Substitutions in a Minibinder against an SseB Family Protein

The target is an SseB family protein from Bradymonadales, and the sequence used here may be one domain of it.

Target sequence: MAAQEIRDHLARAKRAPTTQNLETLWRAVFMLQAWYFLPATDAEGPSHPSVTLVEGQAWLLAFTNVRRVKEFARAAKRVNTKDEMFLLVLDPLQSIERIREAGEHIEGVIFNIGSDETFRTTTEALEGFARHFGLPLS

The site on the target is mixed in character. Its center is a set of strands rich in hydrophobic residues, among them V51, L53, L88 and L90. Around them lie helices that carry charge, including R67, K70, R98 and E101, and loops such as the one from L38 to S50.

The starting binder is a minibinder of 75 residues. Three helices cover part of the site, and a strand near residues 54 to 59 pairs with the target strand that holds M85, L87 and V89.

Starting binder: QLLFNDPEELERYLKEEFGGNPEEREKLREKAKKLMAFFDSPEYKEKARKAKERLAKVRMDSDDDDDDELEYIDQ

Backbone model:
């Protein structure tokens, strides 16, 4: 249900990036139970989300579901010798706070990199959507 | 494309993608250093702990649509 909704909303927003279509997409993303992140290390223990450079800017990698994380981990060879992977799980509000804390160090967040459902937003735009939806940002 | 988990990998990326612009390479190197220092900082680690960020493990052969197969790791 949620994955299908995001796929449909994303396709609509790509065809016509109106304020309404972007709002509909991001509302669905913020209503997810959790966002998933690929840890920077492939070992058990404390880690931080993975970051990539795109056009000279740092982007934090996030995923809308476990399938998307596994697909990317396979392609990037981030699978351990036991055919397992680690991931970080955090609800949307806390995820946005963590992204904000990275502040000037990153440009924003990329969701579902390496798939046909990839989309991204700057930290500032993400904060704007969260405030629009009434999330209690600190 | 590139996950910056390894200093050697970062340096290779900078030389391959920005080899013709030393000033741009140095700017990116400094940005990456500041980002890594932020992730290593006590402030980041404390906030990650307070944010209830959970580490989980999943088998690659599990059902891709089944979030219930996550094994949460007590940190």
């Amino acid at each position: 249900m949620a994955a299908q909704e995001i796929r449909d909303h994303l396709a609509r927003a790509k065809r016509a990036p109106t304020t309404q279509n972007l709002e509909t997409l991001w509302r669905a993303v913020f209503m997810l139970q959790a966002w998933y992140f690929l840890p920077a290390t492939d070992a058990e223990g404390p880690s931080h989300p993975s970051v990539t450079l795109v056009e000279g800017q740092a982007w934090l990698l996030a995923f809308t579901n476990v399938r998307r994380v596994k697909e990317f981990a396979r392609a990037a060879k981030r699978v351990n010798t036991k055919d397992e992977m680690f991931l970080l799980v955090l609800d949307p509000l806390q995820s946005i706070e963590r992204i904000r804390e990275a502040g000037e160090h990153i440009e924003g967040v990329i969701f579902n990199i390496g798939s046909d459902e990839t989309f991204r937003t700057t930290t500032e735009a993400l904060e704007g959507f969260a405030r629009h939806f009434g999330l209690p940002l600190s | 494309q590139l996950l910056f988990n390894d200093p050697e990998e970062l340096e290779r990326y900078l030389k391959e993608e920005f080899g013709g612009n030393p000033e741009e390479r140095e700017k990116l190197r400094e940005k990456a250093k500041k980002l890594m220092a932020f992730f290593d900082s006590p402030e980041y680690k404390e906030k990650a702990r307070k944010a209830k960020e959970r580490l989980a493990k999943v088998r690659m052969d599990s059902d891709d649509d089944d979030d219930d197969e996550l094994e949460y790791i007590d940190q």

All structures and outcomes here are computed, not measured, and whether any design really binds is unknown. Each step places one or more substitutions on the best design so far, called the parent. A variant becomes the new parent only if it is predicted to bind better.

1. Carrying F39H and R54W, the binder is predicted to be severely impaired in binding relative to the parent, which is kept. In the parent, binder F39, in the second helix, packs against target H48 and V51, while R54, in the strand, pairs through its backbone with target V89. Neither new side chain is placed with confidence. Histidine is more polar than phenylalanine, which may suit V51 poorly, but the two effects cannot be separated.

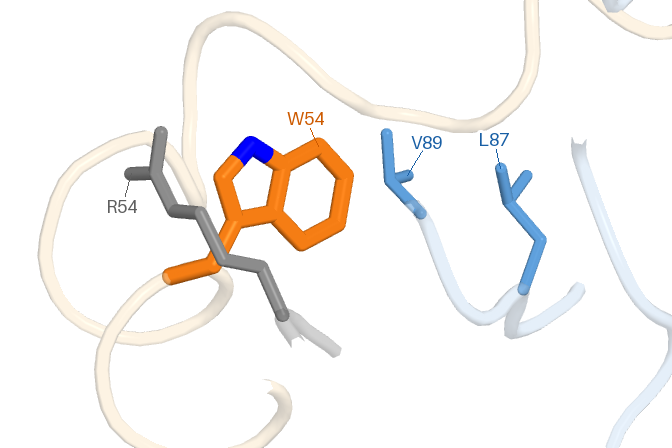
R54W in close-up, with the variant laid onto the earlier design's pose: old side chain gray, new one orange, target residues L87 and V89 blue. Only one of the repeated predictions is pictured each time, with dashes for its possible hydrogen bonds; the discussion ignores those that don't recur across predictions.

2. Swapping in D65E is predicted to leave the binder an equally good binder of the target, and the parent stays. Binder D65 lies in a loop and has no steady contact with the target. E65 forms a salt bridge with target R67, while binder N5, elsewhere, loses its packing against target A40. The added charge pair apparently brings little net gain.

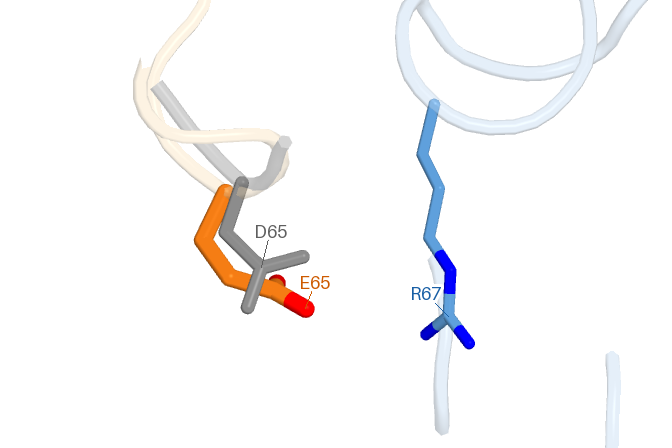
Close-up of D65E beside target residue R67.

3. With N5T and L70I in place, predicted binding to the target is about the same as for the parent, which is retained. Both residues sit in binder loops. N5 hydrogen-bonds through its side chain to the backbone of target A40; T5 only packs there. L70 touches target V66 and L87, whereas I70 keeps V66 alone. Binder D67 gains contacts with target Y36 and V66, which may offset these losses.

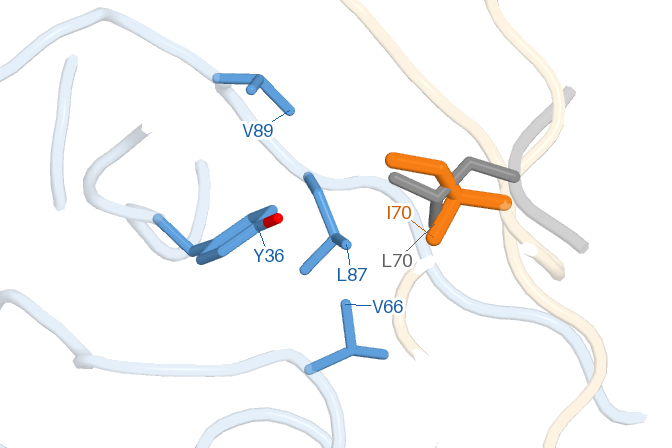
Close-up of L70I with target residues Y36, V66, L87 and V89.

4. Introducing Q1N into the binder is predicted to keep its affinity for the target, so the parent does not change. Residue 1 begins the binder's first loop, and its backbone hydrogen-bonds to target T52. N1 makes the same bond. Since the contact comes from the backbone, a change between two polar side chains would be expected to matter little.

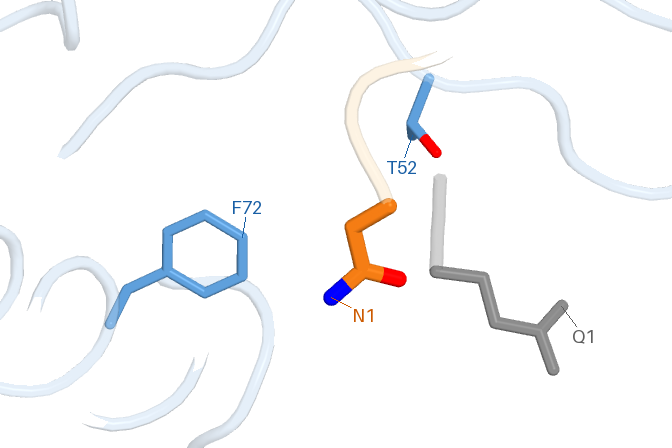
Close-up of Q1N near target residues T52 and F72.

5. Next to the parent, the variant with A56S and M60F is predicted to bind the target worse, and it is set aside. Binder A56, in the strand, pairs through its backbone with target L87. M60, in the following loop, packs among target K70, R74, V79, D83, E84 and M85, and its backbone bonds to R74 and D83. Neither replacement is placed with confidence. Bulky phenylalanine may fit this crowded spot poorly, though A56S could equally be responsible.

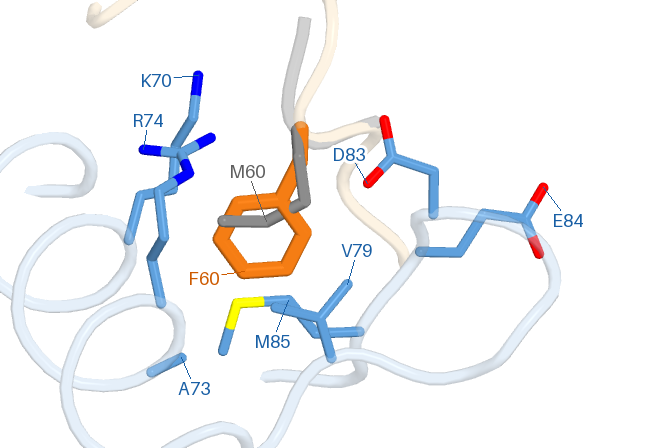
Close-up of M60F with target residues K70, A73, R74, V79, D83, E84 and M85.

6. The paired L2Y and N5D mutations are predicted to spare affinity for the target, and the parent is kept. Both positions lie in the binder's first loop. Y2 keeps the backbone hydrogen bond that L2 makes to target T52. D5 still packs against target A40 but lacks the side-chain hydrogen bond of N5 to that residue's backbone. The retained contacts are probably enough to hold this loop in place.

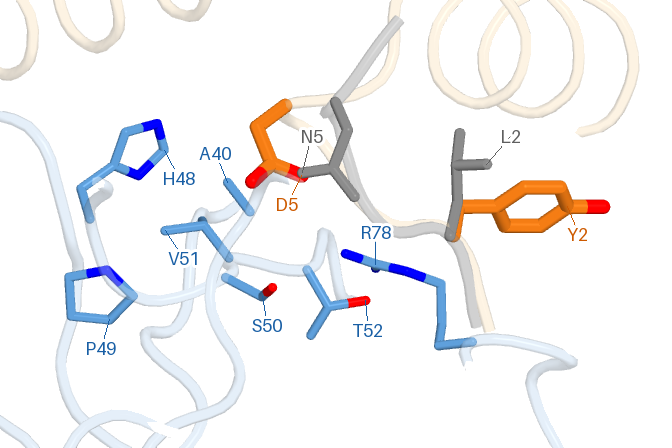
Close-up of L2Y and N5D with target residues A40, H48, P49, S50, V51, T52 and R78.

7. Carrying L35H, the binder is predicted to be impaired in binding relative to the parent, which stays in use. Binder L35, in the second helix, packs against target V51, H105 and I106. The position of H35 is uncertain in the model. A likely reason for the loss is that histidine, being more polar, is a poorer partner for V51 and I106.

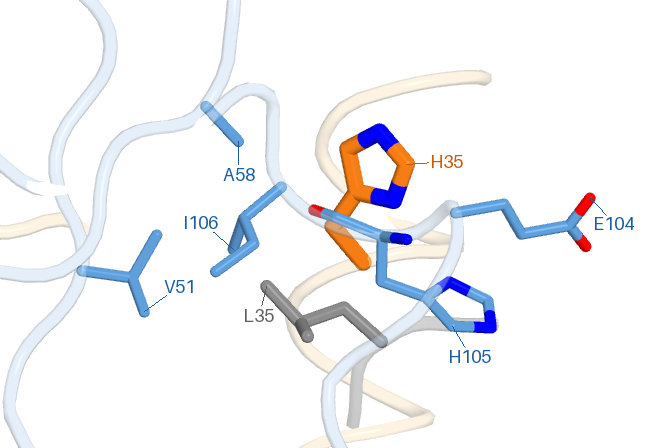
Close-up of L35H with target residues V51, A58, E104, H105 and I106.

8. Swapping in Q1H is predicted to leave the binder an equally good binder of the target; the parent remains. At the start of the binder's first loop, Q1 holds target T52 through a backbone hydrogen bond. H1 loses that bond and only grazes target T52 and L53. The unchanged prediction suggests that this single bond contributes little by itself.

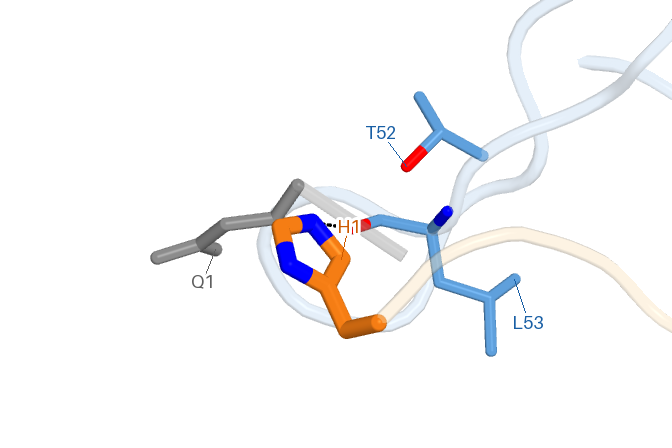
Close-up of Q1H at target residues T52 and L53, with the old binder laid onto the new pose.

9. With E53L in place, predicted binding to the target is stronger than for the parent, and the variant becomes the new parent. Binder residue 53 sits in the loop just before the strand. E53 packs its charged side chain against target L88; L53 covers both L88 and L90. Matching a hydrophobic side chain to a hydrophobic patch probably explains the gain, even though binder Y44 loses its contacts with target R98.

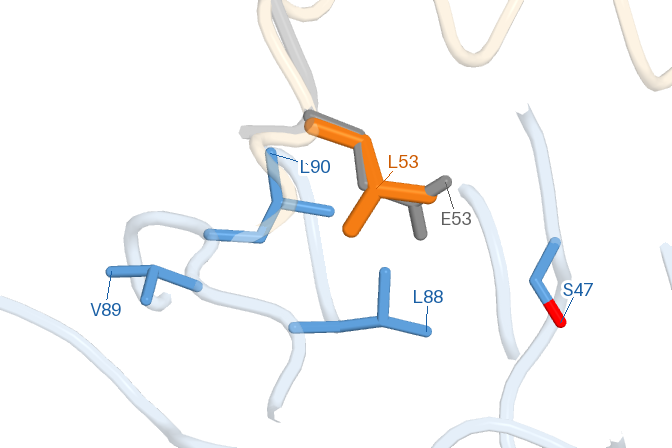
Close-up of E53L with target residues S47, L88, V89 and L90.

10. Introducing L2F into the binder is predicted to keep its affinity for the target, and the parent carrying L53 is retained. In the binder's first loop, F2 preserves the backbone hydrogen bond to target T52 and adds packing against target L53. Elsewhere, binder K31 loses its hydrogen bond to target Q57. The gain and the loss may roughly cancel.

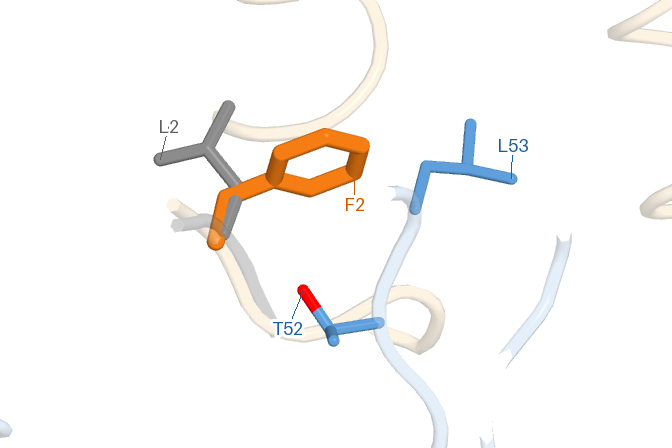
Close-up of L2F with target residues T52 and L53.

11. Next to the parent, the F4V variant is predicted to bind the target better, and it is carried forward. In the binder's first loop, F4 packs only against target L53. V4 touches V51, T52 and L53, and its backbone pairs with that of V51. The smaller side chain may let the loop lie closer to this target strand.

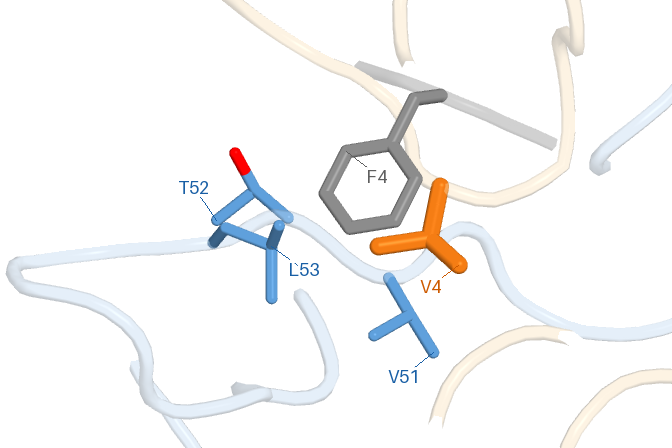
Close-up of F4V with target residues V51, T52 and L53.

12. The K47R mutation is predicted to spare affinity for the target, leaving the parent as it is. Binder K47, in the third helix, packs against target E101 and forms a salt bridge with it. R47 does both as well. Lysine and arginine are both positively charged, so either would be expected to satisfy this acidic residue.

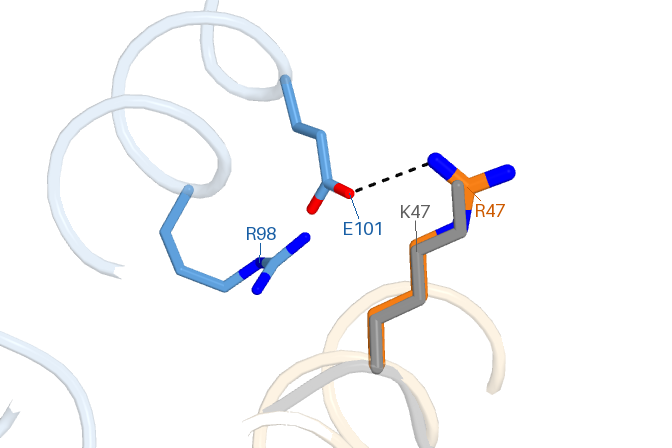
Close-up of K47R with target residues R98 and E101.

13. Carrying K34M and M36F, the binder is predicted to be improved in binding relative to the parent, and it takes the parent's place. Both residues are in the second helix. Residue 34 only grazes target H105, before and after. M36 packs against target H48, but F36 has no steady contact. Binder L3 gains packing against target L38 and F72, while V4 loses its packing against V51. These contacts do not explain the gain, nor show which substitution provides it.

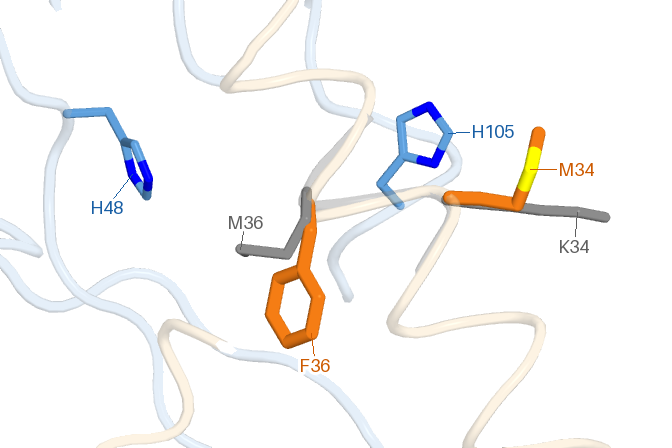
Close-up of K34M and M36F with target residues H48 and H105.

14. Swapping in K31M is predicted to leave a weaker binder of the target, and the parent is kept. Binder K31, in the second helix, lies at the margin of target G56 and Q57. M31 packs against target A58 instead, yet the prediction worsens. Losing the positive charge may play a part, but the contacts do not settle the cause.

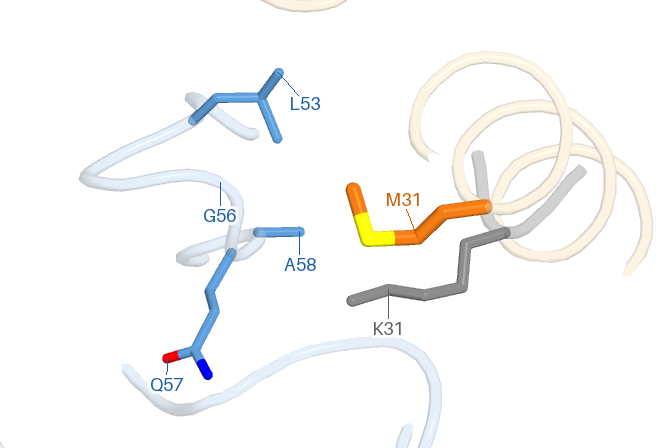
Close-up of K31M with target residues L53, G56, Q57 and A58.

15. With R54V in place, predicted binding to the target is far weaker than for the parent, which is retained. V54 keeps the strand's backbone pairing with target V89 and even packs against it. Elsewhere, binder K47 loses its salt bridge with target E101. Like R54W earlier, this substitution removes a positive charge, which may matter here, although R54 shows no charge contact that would prove it.

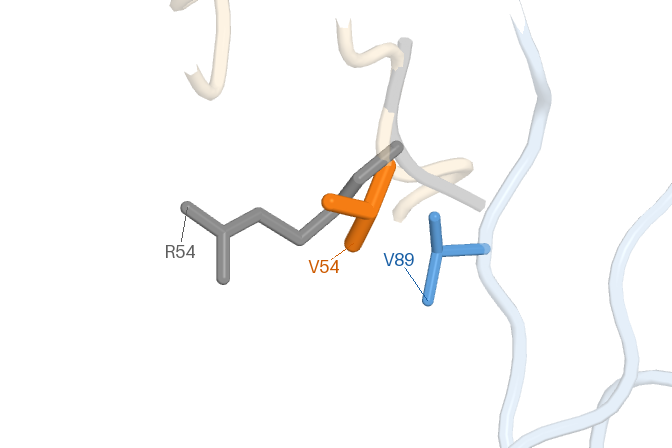
Close-up of R54V with target residue V89.

16. Introducing K47R and A51V into the binder is predicted to lower its affinity for the target greatly, so the parent stands. Both lie in the third helix. R47 still packs against target E101 but no longer forms the salt bridge. V51 touches target Q94 and R98, just as A51 does. K47R alone was neutral on an earlier parent, so suspicion falls on the bulkier V51, without proof.

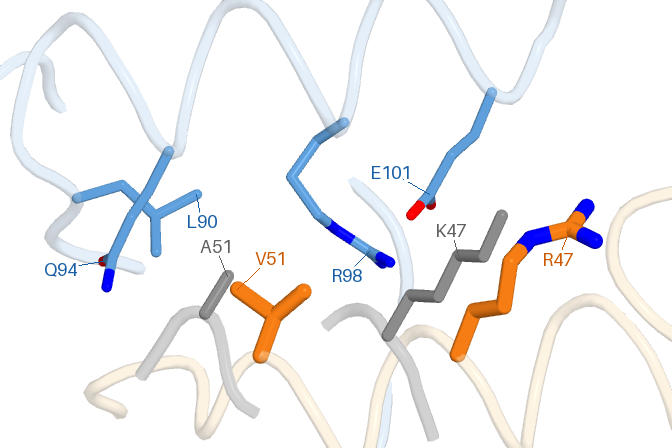
Close-up of A51V and K47R with target residues L90, Q94, R98 and E101.

17. Next to the parent, the R59H variant is predicted to bind the target equally well, and the parent is unchanged. Binder R59, at the end of the strand, only skims target K70, D83 and E84. H59 packs against E84 and hydrogen-bonds to it. This new polar contact seems to add little overall.

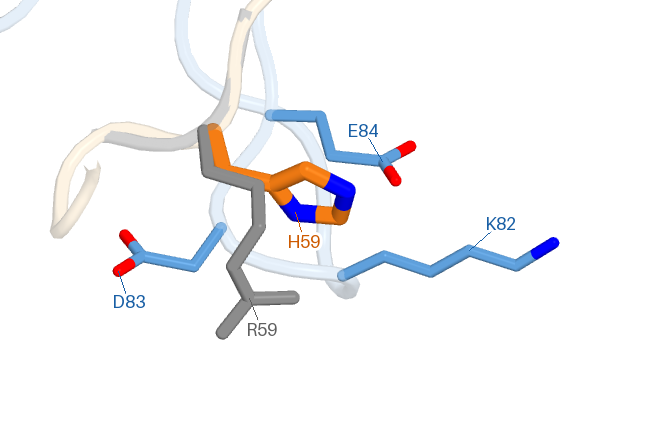
Close-up of R59H with target residues K82, D83 and E84.

18. The V4M mutation is predicted to compromise affinity for the target severely, and the parent is kept. M4 retains the backbone pairing with target V51 and packs against V51, T52, L53 and A58, more residues than V4 reaches. However, binder Q1 loses its hydrogen bond to target T52, and F18 its packing against G56. The longer side chain may disturb its surroundings.

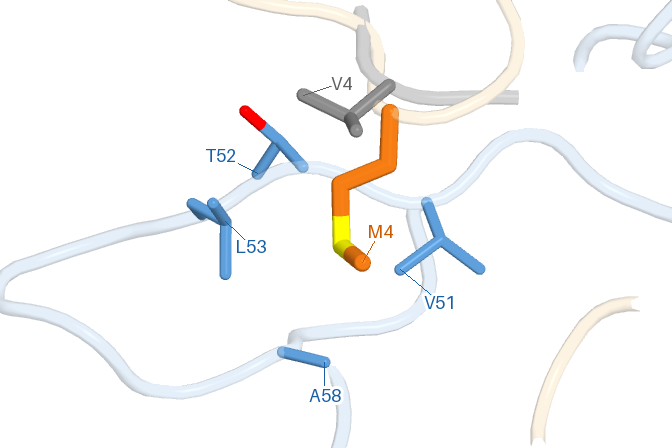
Close-up of V4M with target residues V51, T52, L53 and A58.

The best design is therefore the parent from step 13, which carries F4V, K34M, M36F and E53L. It is predicted to bind far better than the starting binder.

Final binder: QLLVNDPEELERYLKEEFGGNPEEREKLREKAKMLFAFFDSPEYKEKARKAKLRLAKVRMDSDDDDDDELEYIDQ

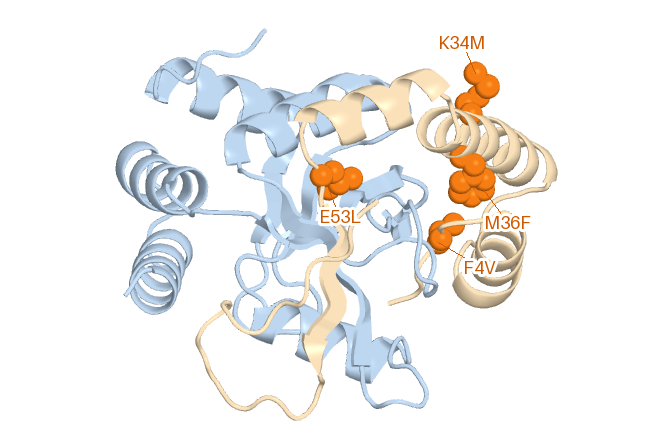
The whole final complex, with the target pale blue, the binder pale orange, and the side chains that differ from the start shown as orange spheres.

Taken together, the predictions favor a binder that matches the target's hydrophobic strands with hydrophobic side chains of the right size. At binder position 53, leucine over target L88 and L90 is preferred to glutamate. At position 4, compact valine beside V51, T52 and L53 is preferred to both phenylalanine and methionine, so more contact is not always better. Leucine at position 35 suits V51, H105 and I106 better than histidine does.

Charge has its place at the edges. Position 47 needs a positive side chain near target E101, and lysine or arginine appears to serve. Arginine at position 54 and lysine at position 31 are best left alone, although their contacts do not show why. Methionine at 34 and phenylalanine at 36 are favored as a pair, also without a clear reason.

Other lessons are less certain because substitutions came together. It seems prudent to keep F39, to keep A56 and M60 where the strand and its following loop meet the target, and to keep alanine at 51. Positions 1, 2, 5, 59, 65 and 70 tolerate the changes tried, so they offer freedom more than gain. What to avoid is a polar side chain against the hydrophobic strands, extra bulk in a fitted spot, and the loss of a positive charge on the strength of a new contact alone.